A nanobody against a DUF2007 domain-containing protein: sequence changes and their predicted effects at the interface

The target is a DUF2007 domain-containing protein from Bacteroidota, and the sequence used here may be only one domain of it. The binder is a nanobody, a single antibody domain of 121 residues that reaches its target mainly through three loops, CDR1, CDR2 and CDR3. Every structure and every outcome described here is computed; none has been measured in the laboratory. Residues are numbered sequentially along each chain as shown.

Target sequence: MEEQFVLIATAADIYEGEIIRGMLEENGIEATLINKKDSEFLIGEVEVYVPADQVGQSREILKLHDEE

Starting design: EVQLVESGGGLVQAGGFLRLSCELRGSTSSLRVSAWFRQAPGKEREFVAGMGNSPRYAEFVKGRFTISRDNAKSTVYLQMSSLKPEDTAIYFCARYSFDLVELREESAKYWGRGTQVTVSS

In the starting model, CDR3 supplies most of the interface. F98 lies against the target's I20, M23, L62 and H65, L100 meets L62, and V101 sits on the strand residues L7, I8 and A9 while its backbone pairs with that of I8. D99 hydrogen-bonds to the target's T10, partly backbone to backbone, and has the like-charged E45 nearby. Further along the loop, E102 forms a salt bridge with the target's R59, and R104 packs on that same arginine despite the matching charge. The backbone of E106 hydrogen-bonds to K63, and K109 reaches the backbone of H65 and forms a salt bridge with D66. The other two loops add less: R32 in CDR1 pairs with the target's E16, and N53 in CDR2 hydrogen-bonds to E45. This design is the first parent, and each mutation below is judged against the parent of its moment.

Trial 1 makes the mutation R104→L in CDR3, and the result ranks better than the starting design. In the parent, R104 packs on the target's R59 but brings a second positive charge up to it. L104 still packs on R59, now without a charge of its own. The likely reason for the gain is that a repulsion between like charges is gone while the packing stays. The design carrying L104 becomes the parent.

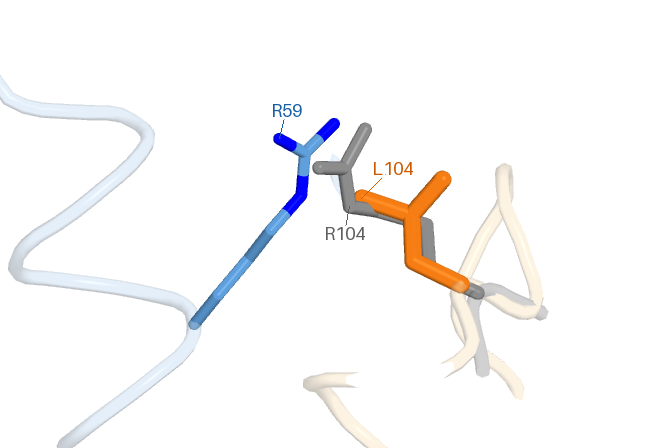
Close-up of R104→L, with the old side chain in gray, the new one in orange and the target's R59 in blue. Dashes in these pictures mark polar contacts in a single prediction; the discussion ignores those that don't recur across predictions.

Trial 2 makes the mutation A108→W, also in CDR3, and it ranks far worse than the parent. A108 is a small residue near the end of the loop, with only a marginal contact to the target's K63. With W108 in its place, the model no longer settles on a reliable way for the two proteins to dock. Tryptophan is much larger than alanine, so a lack of room is a reasonable inference, though the contacts cannot confirm it. The parent is unchanged.

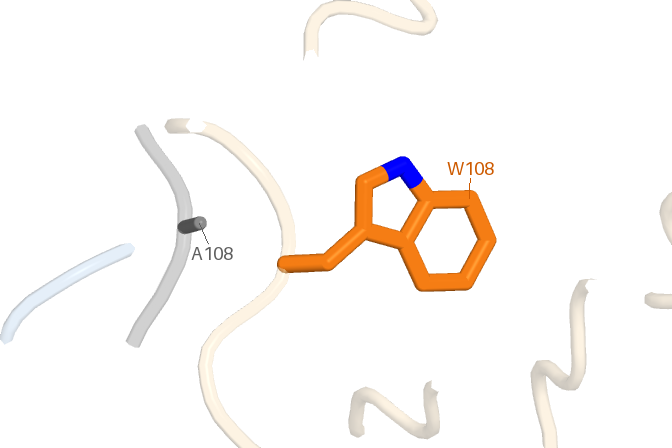
Close-up of A108→W, with no target residue close enough to be drawn.

Trial 3 makes the mutation A108→G at the same position, and it too ranks far worse. This time the side chain shrinks to nothing, and again the predicted docking loses its confidence. Since the parent's alanine has so little contact with K63, lost contact hardly accounts for a drop this large. Glycine makes a backbone more flexible, which may loosen the loop, but that is an inference. Taken with the previous trial, the position appears sensitive to changes in either direction of size. The parent stays.

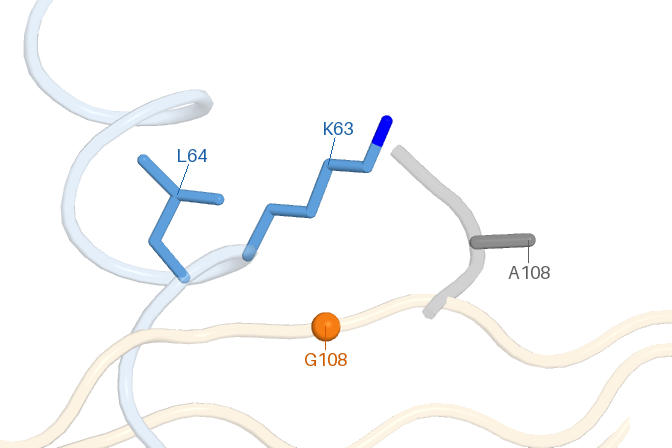
Close-up of A108→G, laid onto the earlier design's pose, with the target's K63 and L64.

Trial 4 turns to CDR1 with the mutation T28→Q, which ranks about the same as the parent. T28 has no lasting contact with the target, and neither does Q28. A longer polar side chain here finds no partner, which fits the flat result. The parent is kept.

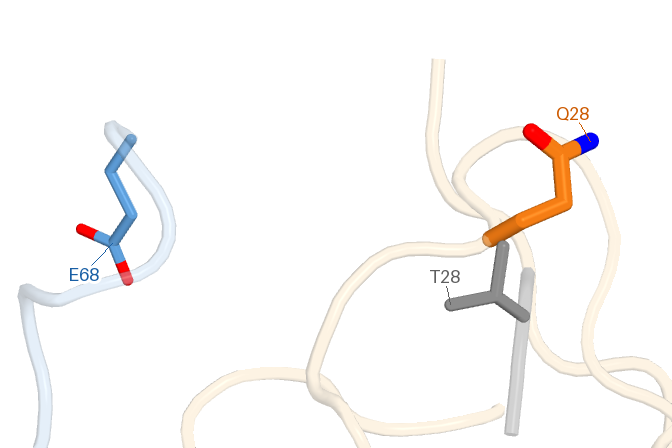
Close-up of T28→Q, with the target's E68.

Trial 5 makes the mutation T28→Y, and the ranking again hardly moves. Tyrosine offers a large aromatic ring where threonine has a small polar group, yet Y28 gains no steady contact either. The extra surface seems to go unused at the interface. The parent carries on as before.

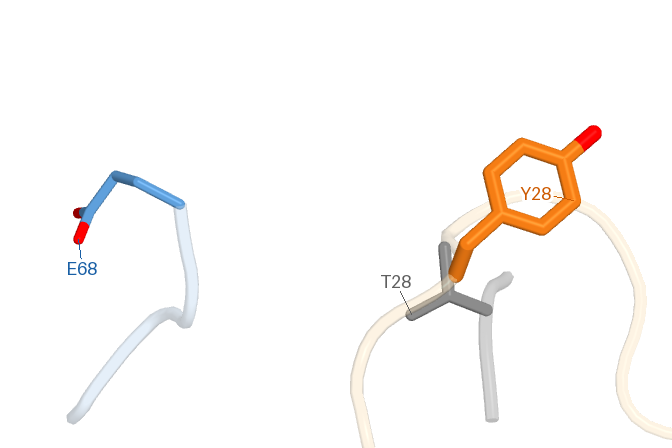
Close-up of T28→Y, with the target's E68.

Trial 6 makes the mutation T28→L, and this design is also level with the parent. The leucine is greasy rather than polar, but like the residues before it, it touches nothing on the target consistently. Polar, aromatic and aliphatic side chains have now all given the same answer at position 28, which suggests that the site lies outside the working interface. The parent does not change.

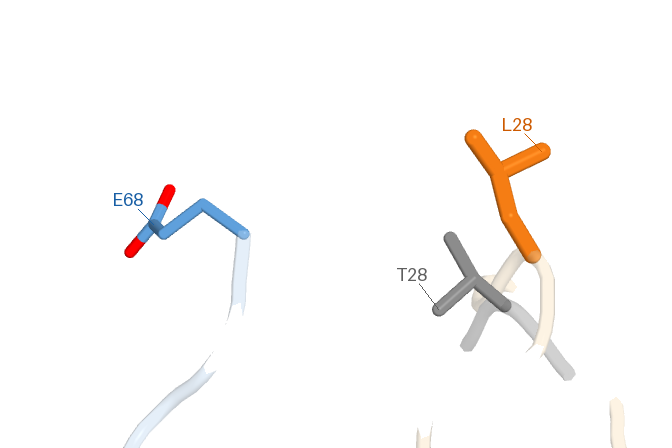
Close-up of T28→L, with the target's E68.

Trial 7 returns to CDR3 with the mutation D99→S, and it ranks far worse than the parent. D99 sits between F98 and L100, and its backbone pairs with that of the target's T10. Once serine replaces it, no dependable docked arrangement is predicted. Serine is smaller and uncharged, but it has a backbone capable of the same kind of bond, so the listed contacts do not explain the size of the loss. The aspartate remains in the parent.

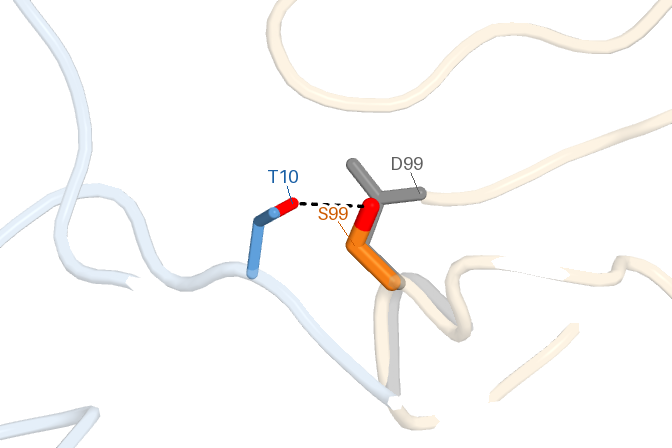
Close-up of D99→S, with the target's T10.

Trial 8 makes the mutation S30→G in CDR1, and it ranks about the same as the parent. S30 only grazes the target's E67, and G30 does the same. Removing a small polar side chain that contributes so little would be expected to cost little. The parent stays in place.

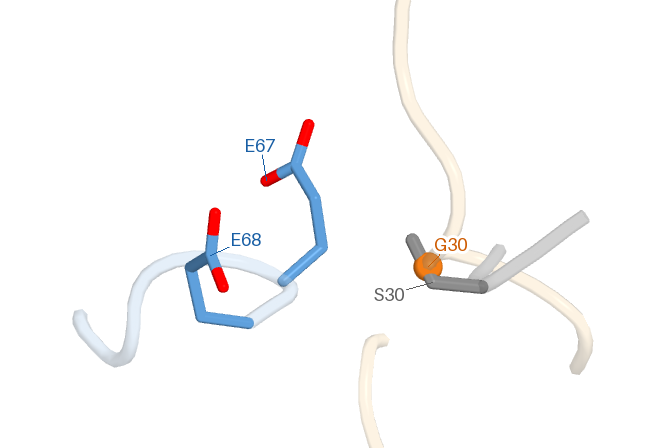
Close-up of S30→G, with the target's E67 and E68.

Trial 9 makes the mutation S34→M, at the far end of CDR1, and it ranks far better than the parent. Neither S34 nor M34 has a steady contact with the target, so the interface itself offers no explanation. Methionine is larger and more hydrophobic than serine, and it may act indirectly by filling space within the nanobody, but this is only an inference. The design with L104 and M34 is the new parent.

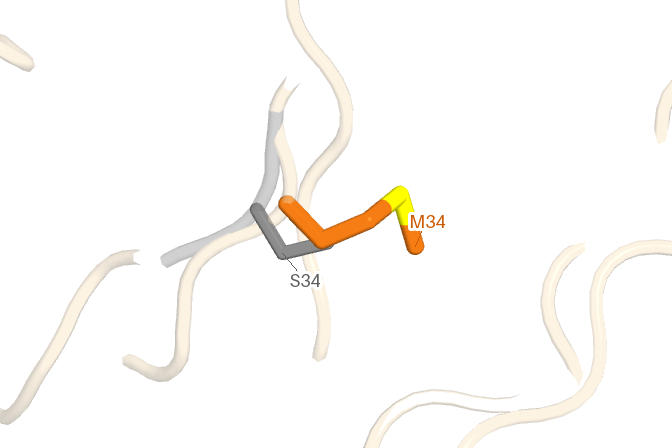
Close-up of S34→M, with no target residue close enough to be drawn.

Trial 10 makes the mutation F98→M in CDR3, and it ranks far worse than this new parent. F98 lies among the target's I20, M23, L62 and H65, a mostly hydrophobic patch. Methionine is hydrophobic as well, yet with M98 the predicted complex has no trustworthy pose. The difference may lie in the flat aromatic ring, which a flexible, unbranched side chain does not replace. The parent keeps its phenylalanine.

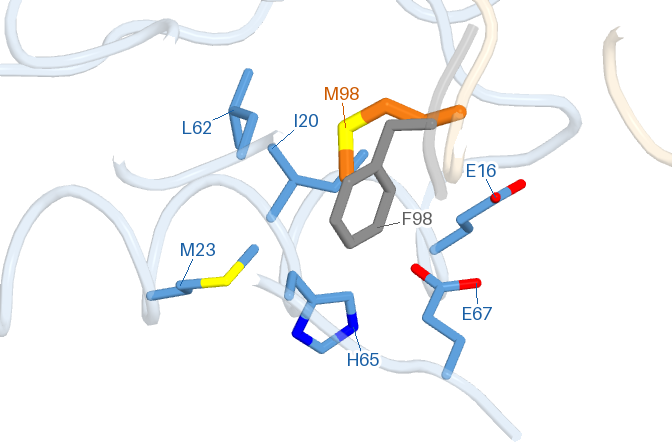
Close-up of F98→M, with the target's E16, I20, M23, L62, H65 and E67.

Trial 11 makes the mutation S29→N in CDR1, and there is no real change in rank. S29 makes only a slight contact with the target's E67, and N29 makes no steady one. Asparagine is polar like serine, and so weak a contact appears to be cheap to lose. The parent is retained.

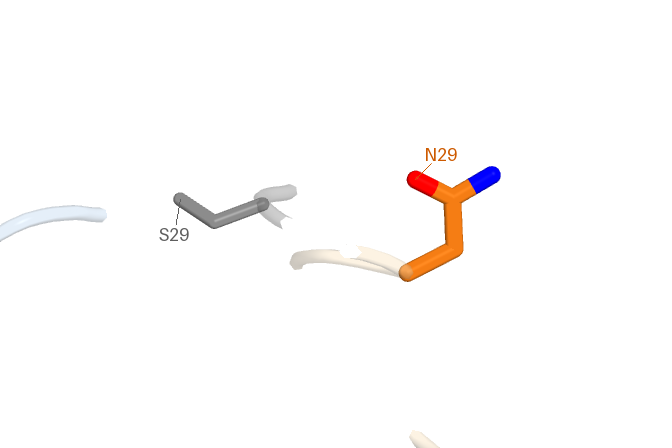
Close-up of S29→N, with the old binder laid onto the new pose and no target residue close enough to be drawn.

Trial 12 makes the mutation S97→I, just before F98 in CDR3, and it ranks better than the parent. S97 hydrogen-bonds to the target's E67. I97 gives up that bond and instead packs on both H65 and E67. The larger hydrophobic side chain probably gains more from this wider packing than the single hydrogen bond was worth. The parent now carries L104, M34 and I97.

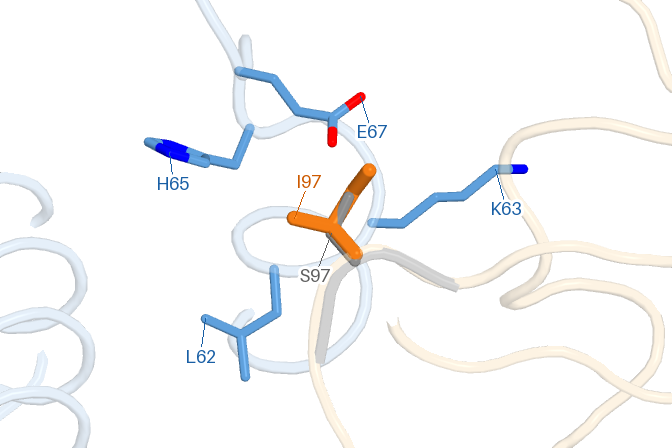
Close-up of S97→I, with the target's L62, K63, H65 and E67.

Trial 13 makes the mutation E102→D in CDR3, and it ranks on a par with the parent. E102 forms a salt bridge with the target's R59, and D102 forms one too. Aspartate has the same negative charge on a slightly shorter side chain, so charge seems to matter more here than the exact length. With no gain to carry forward, the parent keeps E102.

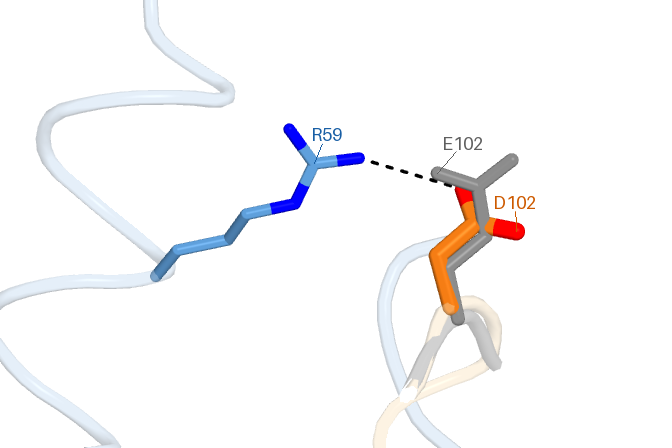
Close-up of E102→D, with the target's R59.

Trial 14 makes the mutation D99→V, and it ranks far worse than the parent. In the parent, the backbone of D99 bonds to that of T10 while its acidic side chain lies near the target's E45, an apparently unfavorable pairing. Valine removes that negative charge, yet the model loses its confident docking, as it does with serine at this position. Relief from the like charge evidently does not rescue the design, and the contacts leave the need for aspartate unexplained. The parent holds.

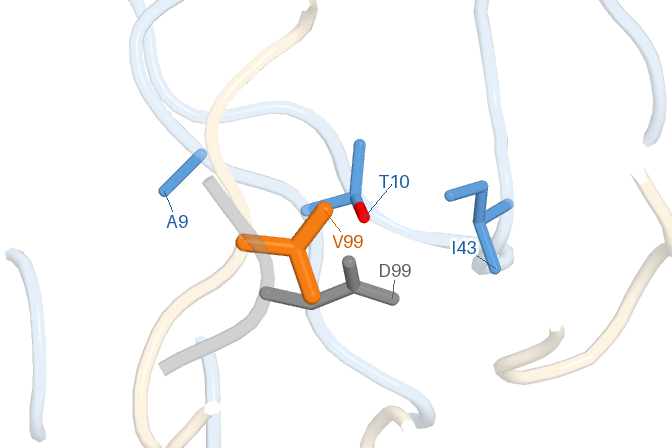
Close-up of D99→V, with the target's A9, T10 and I43.

Trial 15 makes the mutation R32→G in CDR1, and it ranks worse than the parent, though the complex is not lost outright. In the current parent, R32 packs on the target's E67 and forms a salt bridge with it, rather than with E16 as in the starting model. G32 has no steady contact with the target. Losing a favorable pairing of opposite charges is the simplest explanation. The parent keeps the arginine.

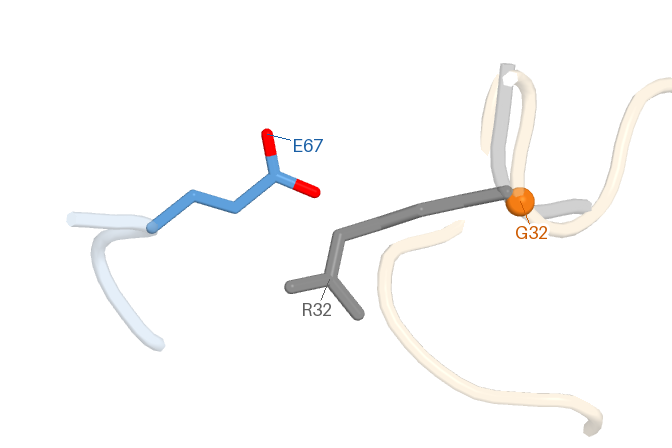
Close-up of R32→G, with the target's E67.

Trial 16 makes the mutation L100→A in CDR3, and it ranks far worse than the parent. L100 packs on the target's L62. Alanine is also nonpolar but much smaller, and with A100 the prediction yields no pose to rely on. The missing bulk against L62 is the probable cause. The parent stands.

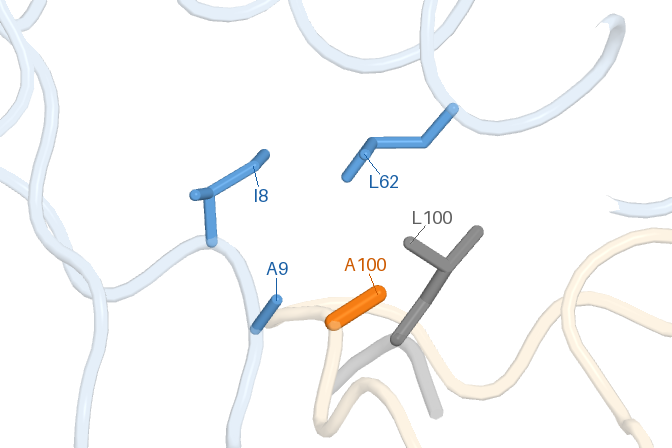
Close-up of L100→A, with the target's I8, A9 and L62.

The best design overall is therefore the parent that came out of trial 12, with R104→L, S34→M and S97→I together. It ranks far better than the starting design, and its predicted interface is confident. F98, L100 and V101 keep their hydrophobic contacts, and E102 keeps its salt bridge with R59. Besides the contacts of the new L104 and I97, the target's E67 now forms salt bridges with both R32 and R95. K109 still bonds to the backbone of H65 but packs on K63, and its salt bridge with D66 no longer appears.

Final design: EVQLVESGGGLVQAGGFLRLSCELRGSTSSLRVMAWFRQAPGKEREFVAGMGNSPRYAEFVKGRFTISRDNAKSTVYLQMSSLKPEDTAIYFCARYIFDLVELLEESAKYWGRGTQVTVSS

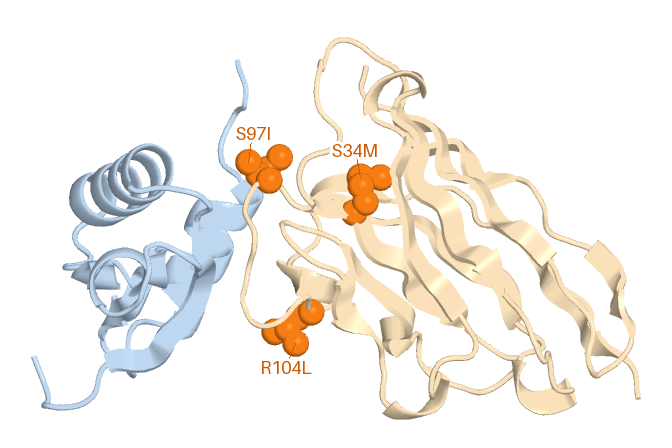
The whole final complex, with the target in pale blue, the binder in pale orange and the side chains that differ from the start as orange spheres.

For this target, the predictions favor a binder whose CDR3 carries a hydrophobic core. Position 98 calls for an aromatic side chain against I20, M23, L62 and H65, since methionine fails there, and position 100 for leucine's bulk against L62, since alanine fails. V101 appears to complete this core on L7, I8 and A9, though no trial tests it. Position 97 does better with isoleucine on H65 and E67 than with serine.

Around that core, charge should match the target. An acid at 102 suits R59, and glutamate and aspartate serve equally well; at 104, close to the same arginine, uncharged leucine is preferred to another arginine. A positive residue at 32 suits the acidic E67, and glycine there costs rank. N53, R95, E106 and K109 also make contacts in the final model, but their worth is untested.

Some positions are best left alone even though their contacts do not say why. D99 tolerates neither serine nor valine, and A108 neither tryptophan nor glycine. M34 brings a large predicted gain without touching the target, a reminder that a helpful residue need not lie at the interface. Positions 28, 29 and 30 accept the changes tried with little effect, so the predictions give little reason to look for gains there.